The nanobody in this story covers a patch of ferrous iron transport protein A from Eubacteriales. The patch is mostly beta strand, lined with valine, leucine and alanine, with charged side chains around its rim. All structures and binding effects here are predicted by computer, not measured in a lab.

The target: MKENLHATKKANALCDLKKGQFGCVNGLDSSEGMNRRLQDIGLIEGTTVECVQLSPGGELAAYLVRGAVMALRTEDAAKVYINKM

The starting nanobody: QVQLQESGGGLVQAGGSLRLSCVASGRITDGTLMVWFRQAPGKERKFVAAILVGDPTYAESVKGRFTISRDNAKNTVHLQMNSLKPEDTAVYYCHSVNMDTEKDYWGKGTQVTVSS

Here is the predicted structure of the unmutated complex.
């Protein structure tokens, strides 16, 4: 449990970011089609992401990825792994 | 299909103020995130401010000087820019993100030029 599996169990997901916190994308674990969509907008390994807004109910959040803001539901953001910065 | 049209840009001396407006052709709802970005010549587009419902977020470089607001009844978002500096010179873009459909739209931008 010292390798990729341990890192995965310790890994934070994008949905763990609070407003104003930053993360660096470490991997995607969504469907093939969703992963492609996320990658096309810049959620690729090594990219810095900031949580710029949370919905009042906590079901959605908006993320700044380079030159764009995208909204993700918590269930989708949970499948984007990050290293907190 | 939503169309966004910015207005209110122009030339202003340092220390001055401008108020940008962005009018959407579609309805702005509580699920619509409204965002301002800016892009200076030769540089990457940078985040300025966003608002969801009544909760704004600002880039550190504009905090305390700029105020984002929205009027859902008029499908309009505003950016009040005070204490302008030459480094605020850029094309300012309105950006909407529908958090239910995940579709996003961009305006064509409005030029803001701050002279010293």
């Amino acid at each position: 449990m010292k390798e990729n599996l341990h890192a995965t169990k310790k890994a934070n997901a994008l949905c763990d970011l609070k407003k104003g916190q930053f993360g660096c994308v470490n991997g995607l674990d969504s469907s093939e089609g969703m992963n492609r969509r996320l990658q096309d907008i810049g959620l690729i390994e090594g990219t810095t992401v900031e949580c710029v807004q949370l919905s009042p109910g906590g079901e959605l959040a908006a993320y700044l990825v380079r030159g764009a803001v995208m909204a993700l539901r918590t269930e989708d953001a949970a499948k984007v792994y990050i290293n907190k910065m | 299909q939503v169309q966004l049209q910015e207005s209110g840009g122009g030339l202003v001396q340092a220390g001055g103020s401008l108020r940008l407006s962005c009018v959407a052709s579609g309805r702005i709802t509580d699920g619509t995130l409204m965002v301002w970005f800016r892009q200076a010549p030769g540089k990457e587009r940078k985040f300025v401010a966003a608002i969801l419902v009544g909760d704004p977020t600002y880039a550190e470089s504009v905090k305390g000087r700029f105020t984002i607001s929205r009027d859902n009844a008029k499908n309009t978002v505003h950016l009040q820019m005070n204490s302008l500096k030459p480094e605020d010179t850029a094309v300012y873009y309105c950006h909407s993100v529908n958090m239910d459909t995940e579709k996003d739209y961009w305006g064509k931008g409005t030029q803001v030029t701050v002279s010293s």

Residues are numbered sequentially along each chain, not by an antibody scheme. Each mutant carries substitutions in the binder and is compared with the parent sequence, the best design so far.

## Positions 33, 52 and 102

Do leucine 33 to lysine, leucine 52 to valine and glutamate 102 to isoleucine make the binder less sticky? Yes, far less, the prediction says, and no reliable pose emerges. The parent's Leu52 rests on target Gln53, and its Glu102 forms a salt bridge with target Arg37, which isoleucine cannot do. Any of the three could be responsible.

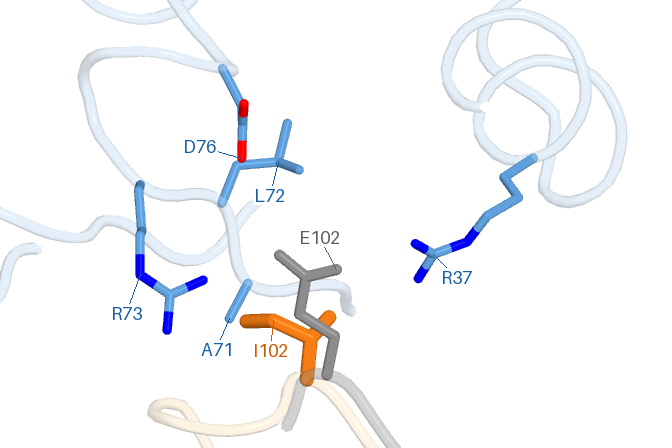
Glutamate 102 to isoleucine, overlaid on the parent's pose near target Arg37 and Asp76, with the old side chain gray, the new one orange and target residues blue. The close-ups each come from a single predicted structure, whose polar contacts are dashed; the text goes by what most predictions agree on, which may be fewer bonds.

## Position 50

Should we worry about alanine 50 to asparagine? No, predicted binding hardly moves. Alanine only grazes target Gln53, whereas asparagine lies against it and hydrogen bonds to it. But binder residues 56 and 57 each lose a hydrogen bond, so gains and losses may cancel. The parent stays.

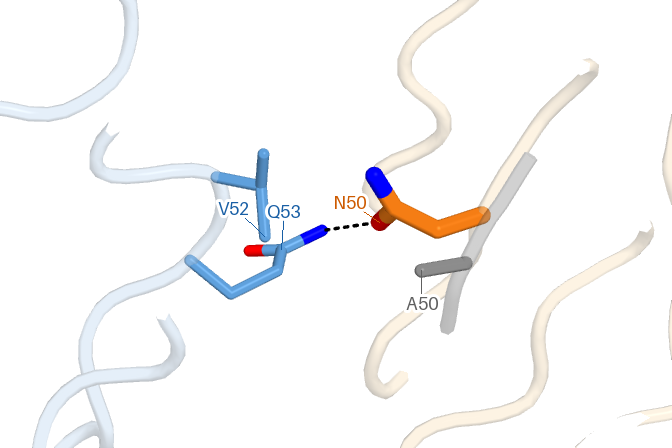
Alanine 50 to asparagine, with target Val52 and Gln53.

## Positions 51, 99 and 100

What is the effect of isoleucine 51 to threonine, methionine 99 to asparagine and aspartate 100 to tryptophan? Strongly negative in the model, which finds no dependable pose. The parent's Met99 nestles against target Leu60, Ala61 and Ala71. Short, polar asparagine plausibly suits that greasy spot poorly, though it is not tested alone.

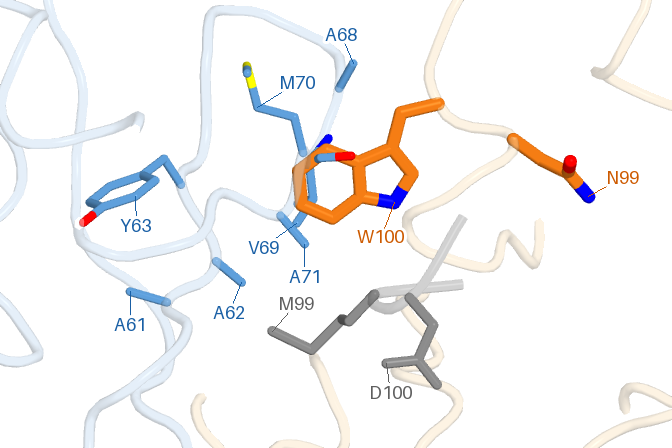
Methionine 99 to asparagine and aspartate 100 to tryptophan, overlaid on the parent's pose near target Ala61 and Ala71.

## Positions 33, 51 and 57

Would you expect leucine 33 to serine, isoleucine 51 to alanine and threonine 57 to asparagine to help? They are predicted to hinder engagement badly, leaving the pose uncertain. The parent's Thr57 hydrogen bonds to target Lys19, Gln53 and the Val52 backbone. The other two residues make little contact, but shrinking them might loosen the binder's loops.

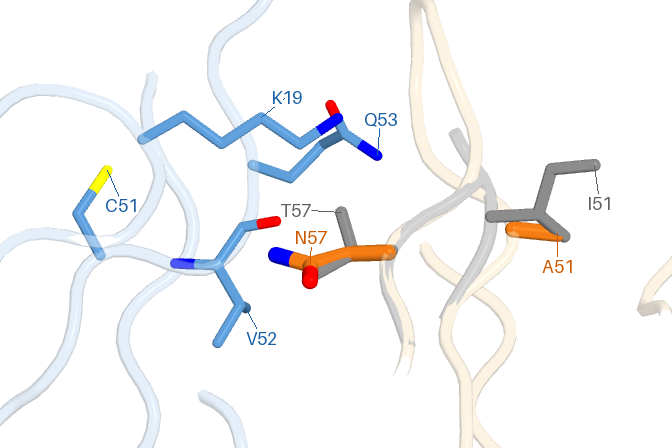
Threonine 57 to asparagine and isoleucine 51 to alanine, overlaid on the parent's pose near target Lys19, Val52 and Gln53.

## Positions 97 and 100

Would valine 97 to tyrosine with aspartate 100 to glutamate help or hurt? Neither, really, as computed. Tyrosine spreads over target Val69, Met70 and Ala71, which valine only brushes, and hydrogen bonds to the Ala71 backbone. Position 100 loses its backbone bond to target Arg73, and binder Thr57 its bond to target Lys19, perhaps offsetting that gain. Neither substitution is kept.

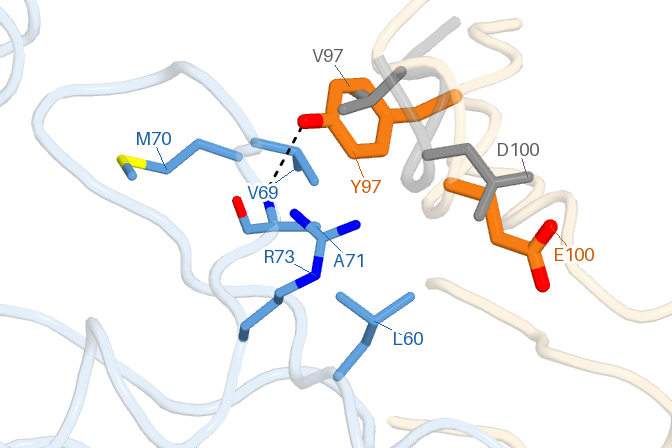
Valine 97 to tyrosine and aspartate 100 to glutamate, with target Val69, Met70, Ala71 and Arg73.

## Positions 35, 51 and 52

Does stickiness drop with valine 35 to threonine, isoleucine 51 to phenylalanine and leucine 52 to phenylalanine? Yes, the model shows a steep drop and no trustworthy pose. Threonine brings a hydroxyl to where binder Val35 meets hydrophobic target Val69, and the two rings may crowd the area around target Gln53.

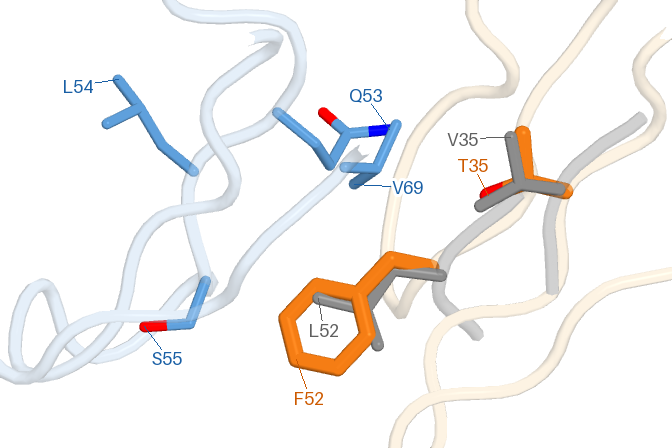
Leucine 52 to phenylalanine and valine 35 to threonine, with target Gln53 and Val69.

## Positions 54 and 57

Are glycine 54 to aspartate and threonine 57 to histidine cause for concern? No, they should enhance predicted binding, and this mutant becomes the parent. Histidine still leans on target Lys19 and Val52, but trades threonine's hydrogen bonds for one to target Glu50, which its longer side chain can reach. Binder position 54 makes no lasting contact before or after, though an indirect contribution remains possible.

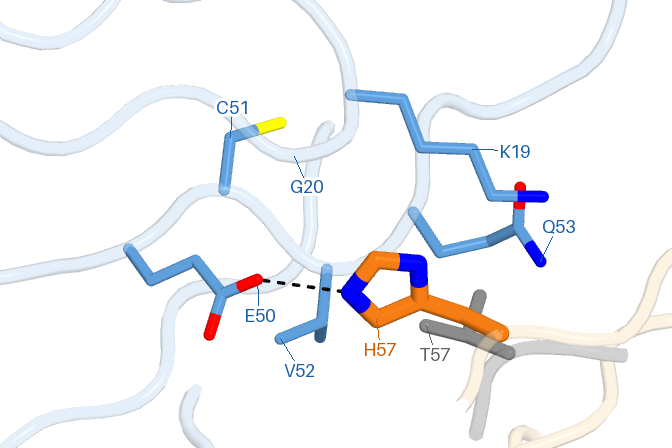
Threonine 57 to histidine, with target Lys19, Glu50, Val52 and Gln53.

## Positions 56 and 95

What do proline 56 to leucine and histidine 95 to valine do to binding? The computed effect is sharply negative, with no settled pose. The parent's Pro56 bonds through its backbone to target Lys19, and its rigid ring may hold that backbone in place. Binder His95 only skims target Val69 but could matter too.

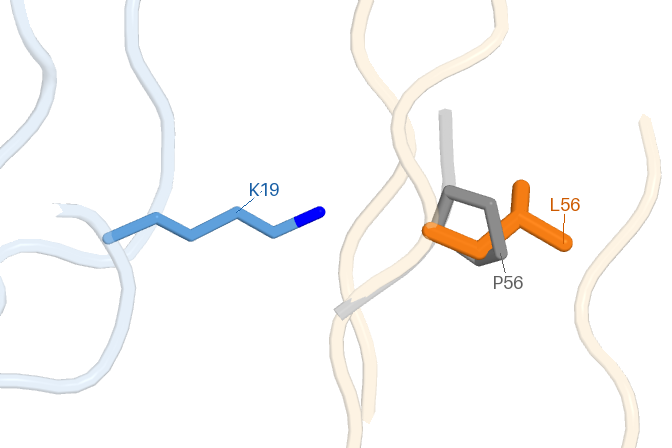
Proline 56 to leucine, overlaid on the parent's pose near target Lys19.

## Positions 55, 97 and 102

Should aspartate 55 to glutamine, valine 97 to isoleucine and glutamate 102 to tyrosine help the binder engage? No, modelled engagement is far poorer and the pose unresolved. Tyrosine removes a negative charge near target Asp76, which looks useful, but neutral glutamine cannot keep Asp55's salt bridge with target Lys19.

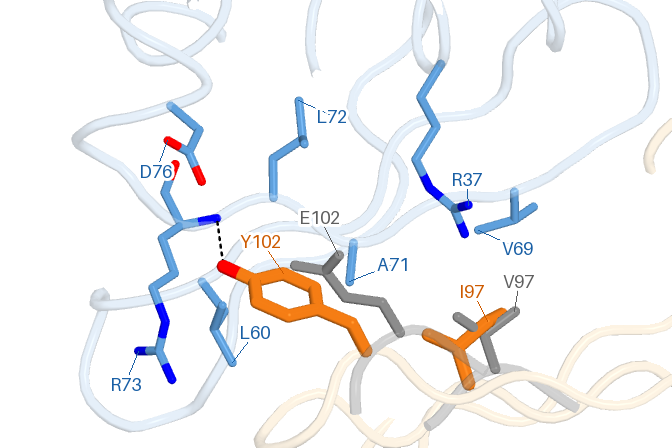
Glutamate 102 to tyrosine and valine 97 to isoleucine, with target Val69, Ala71 and Asp76.

## Position 97

Would valine 97 to glycine help or hurt? It is predicted to hurt greatly, and the model cannot place the binder reliably. In the current parent, Val97 sits against target Val69. Glycine removes that hydrophobic contact and adds backbone flexibility, so this position probably needs some bulk.

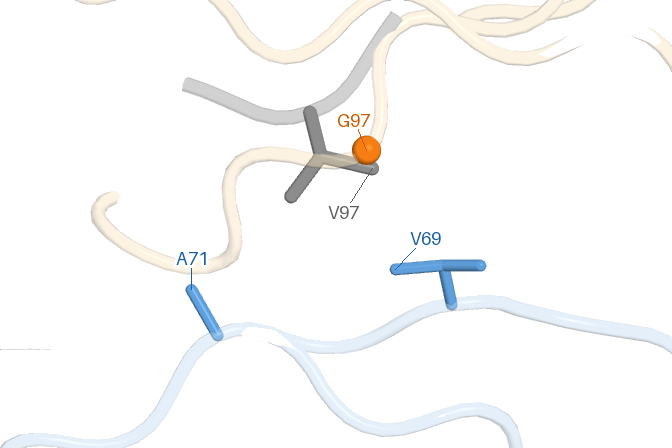
Valine 97 to glycine, overlaid on the parent's pose near target Val69 and Ala71.

## Positions 55, 56 and 97

With aspartate 55 to arginine, proline 56 to tryptophan and valine 97 to leucine, is the binder less sticky? Yes, much less by prediction, with no convincing pose. Arginine puts a positive charge where aspartate pairs with target Lys19, so repulsion is one candidate. Losing the rigid proline is another.

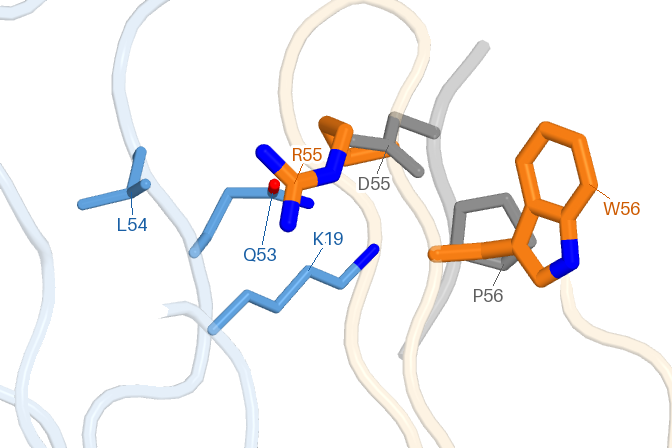
Aspartate 55 to arginine and proline 56 to tryptophan, overlaid on the parent's pose near target Lys19 and Gln53.

## Positions 100, 103 and 104

Should aspartate 100 to arginine, lysine 103 to glutamate and aspartate 104 to glutamine worry us? No, predicted binding improves, and all three carry forward. None of the old side chains holds a steady contact in the parent. Now Gln104 hydrogen bonds to the backbone of target Val69, Arg100 grazes target Leu60, and Glu103 stays clear. Glutamine's amide can donate a hydrogen bond where aspartate cannot, a plausible but unisolated source of the gain.

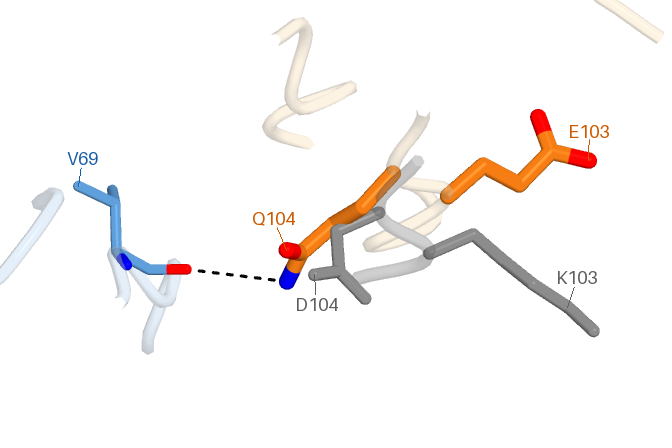
Aspartate 104 to glutamine and lysine 103 to glutamate, with target Val69.

## Positions 55, 56 and 100

How do aspartate 55 to glutamate, proline 56 to leucine and arginine 100 to valine affect binding? Very negatively in the calculation, which yields no firm pose. Glutamate keeps the charge, but its extra length may misalign the salt bridge with target Lys19. The proline also goes, so blame cannot be assigned.

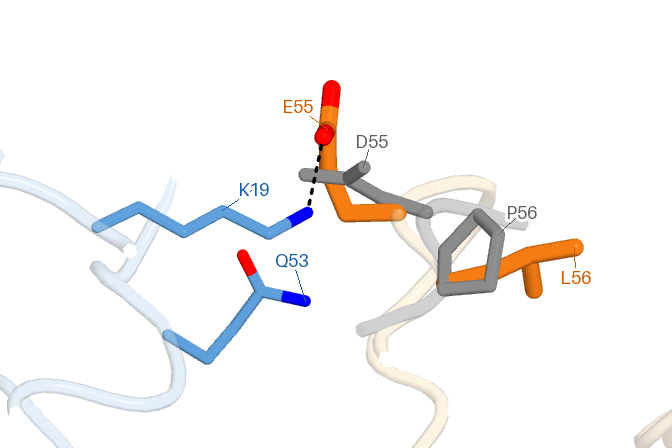
Aspartate 55 to glutamate and proline 56 to leucine, with target Lys19 and Gln53.

## Position 56

Would you expect proline 56 to tyrosine to aid engagement? It is predicted to hinder it severely. The backbone bond to target Lys19 survives, and binder Asp55 even gains packing against target Gln53, so the contacts do not explain the loss. Proline may matter for loop shape, which fits the leucine and tryptophan mutants too.

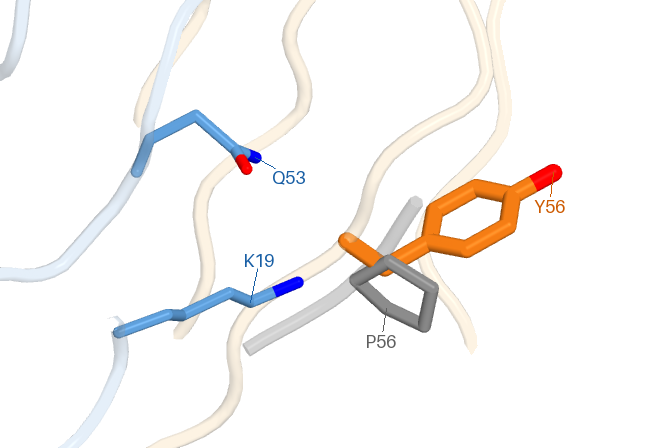
Proline 56 to tyrosine, with target Lys19 and Gln53.

## Positions 52 and 55

Do leucine 52 to serine and aspartate 55 to glutamine help or hurt? They hurt modelled binding considerably, and no clear pose is found. Serine offers little to replace leucine's packing on target Gln53, while glutamine gives up the charge facing target Lys19.

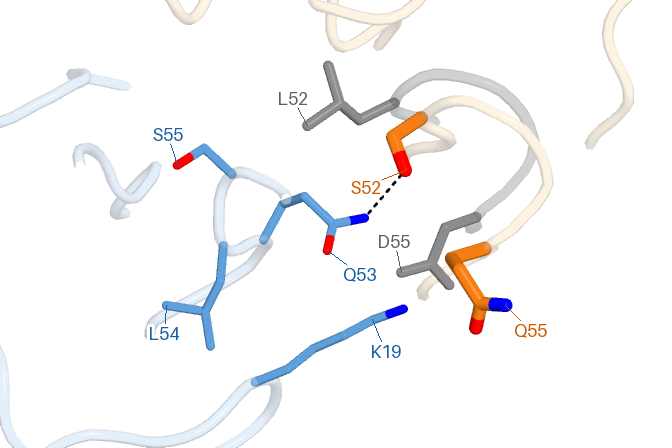
Leucine 52 to serine and aspartate 55 to glutamine, with target Lys19 and Gln53.

## Another pair at 52 and 55

Does the binder lose stickiness with leucine 52 to histidine and aspartate 55 to threonine? Yes, the predicted loss is large and the pose doubtful. Histidine brings a polar ring to leucine's place against target Gln53, and threonine cannot form a salt bridge with target Lys19. Either could be costly.

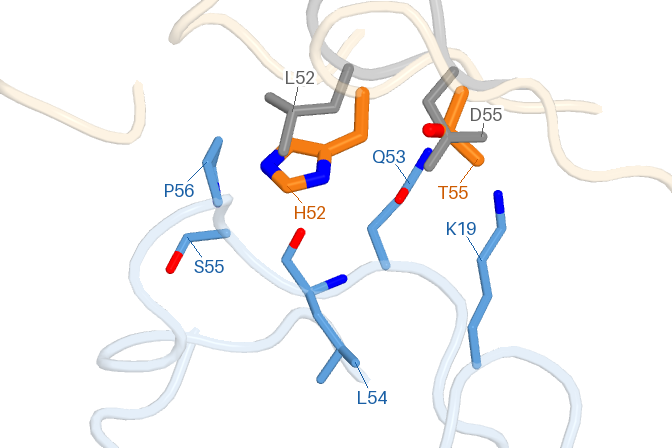
Leucine 52 to histidine and aspartate 55 to threonine, overlaid on the parent's pose near target Lys19 and Gln53.

## Position 102

Is glutamate 102 to aspartate anything to worry about? No, it is predicted to enhance binding, and it is kept. In this parent, glutamate only brushes target Ala71. Aspartate tucks against it and hydrogen bonds to its backbone, although binder Phe37 loses contact with target Ala68. With the charge unchanged, the shorter reach probably explains the gain.

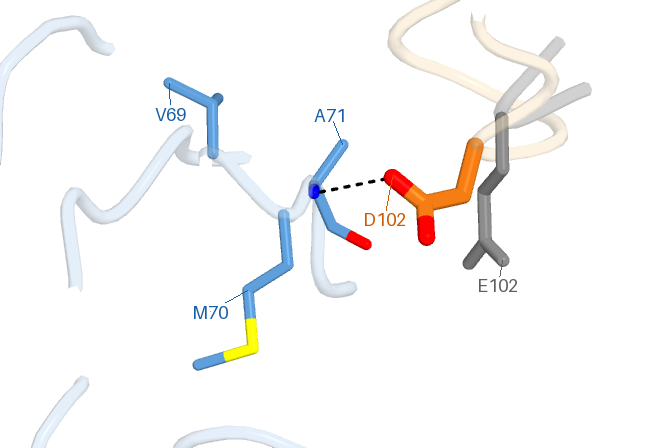
Glutamate 102 to aspartate, with target Val69, Met70 and Ala71.

## What this target wants

That last mutant is the best overall, predicted to bind far better than the start, with a confidently modelled interface. It carries Asp54, His57, Arg100, Asp102, Glu103 and Gln104.

Its sequence: QVQLQESGGGLVQAGGSLRLSCVASGRITDGTLMVWFRQAPGKERKFVAAILVDDPHYAESVKGRFTISRDNAKNTVHLQMNSLKPEDTAVYYCHSVNMRTDEQYWGKGTQVTVSS

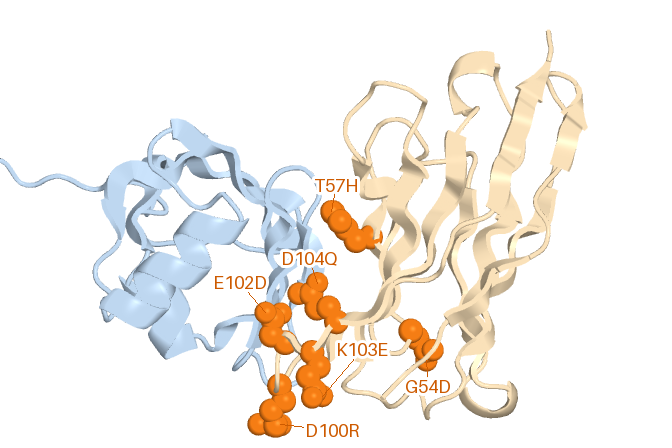
The final complex, with the target pale blue, the binder pale orange and side chains that differ from the start as orange spheres.

The predictions favor a hydrophobic center. Binder Phe37, Phe47, Val97 and Met99 cover target Val52, Leu60, Ala61, Ala62, Leu64 and Val69, and the binder's two leucines at 33 and 52 rest on target Gln53.

Around that center, they favor polar groups of suitable reach. In CDR2, binder Asp55 pairs with target Lys19, Pro56 bonds to it through the backbone, and His57 reaches target Glu50. Binder Arg45, Asp102 and Gln104 hydrogen bond to the target backbone at Gly67, Ala71 and Val69, respectively.

The clearest things to avoid are glycine at binder position 97 and tyrosine at 56, each predicted to be very costly alone. Every mutant replacing binder Leu52 or Asp55 also fares far worse, though always alongside other substitutions, so the predictions favor leaving both in place.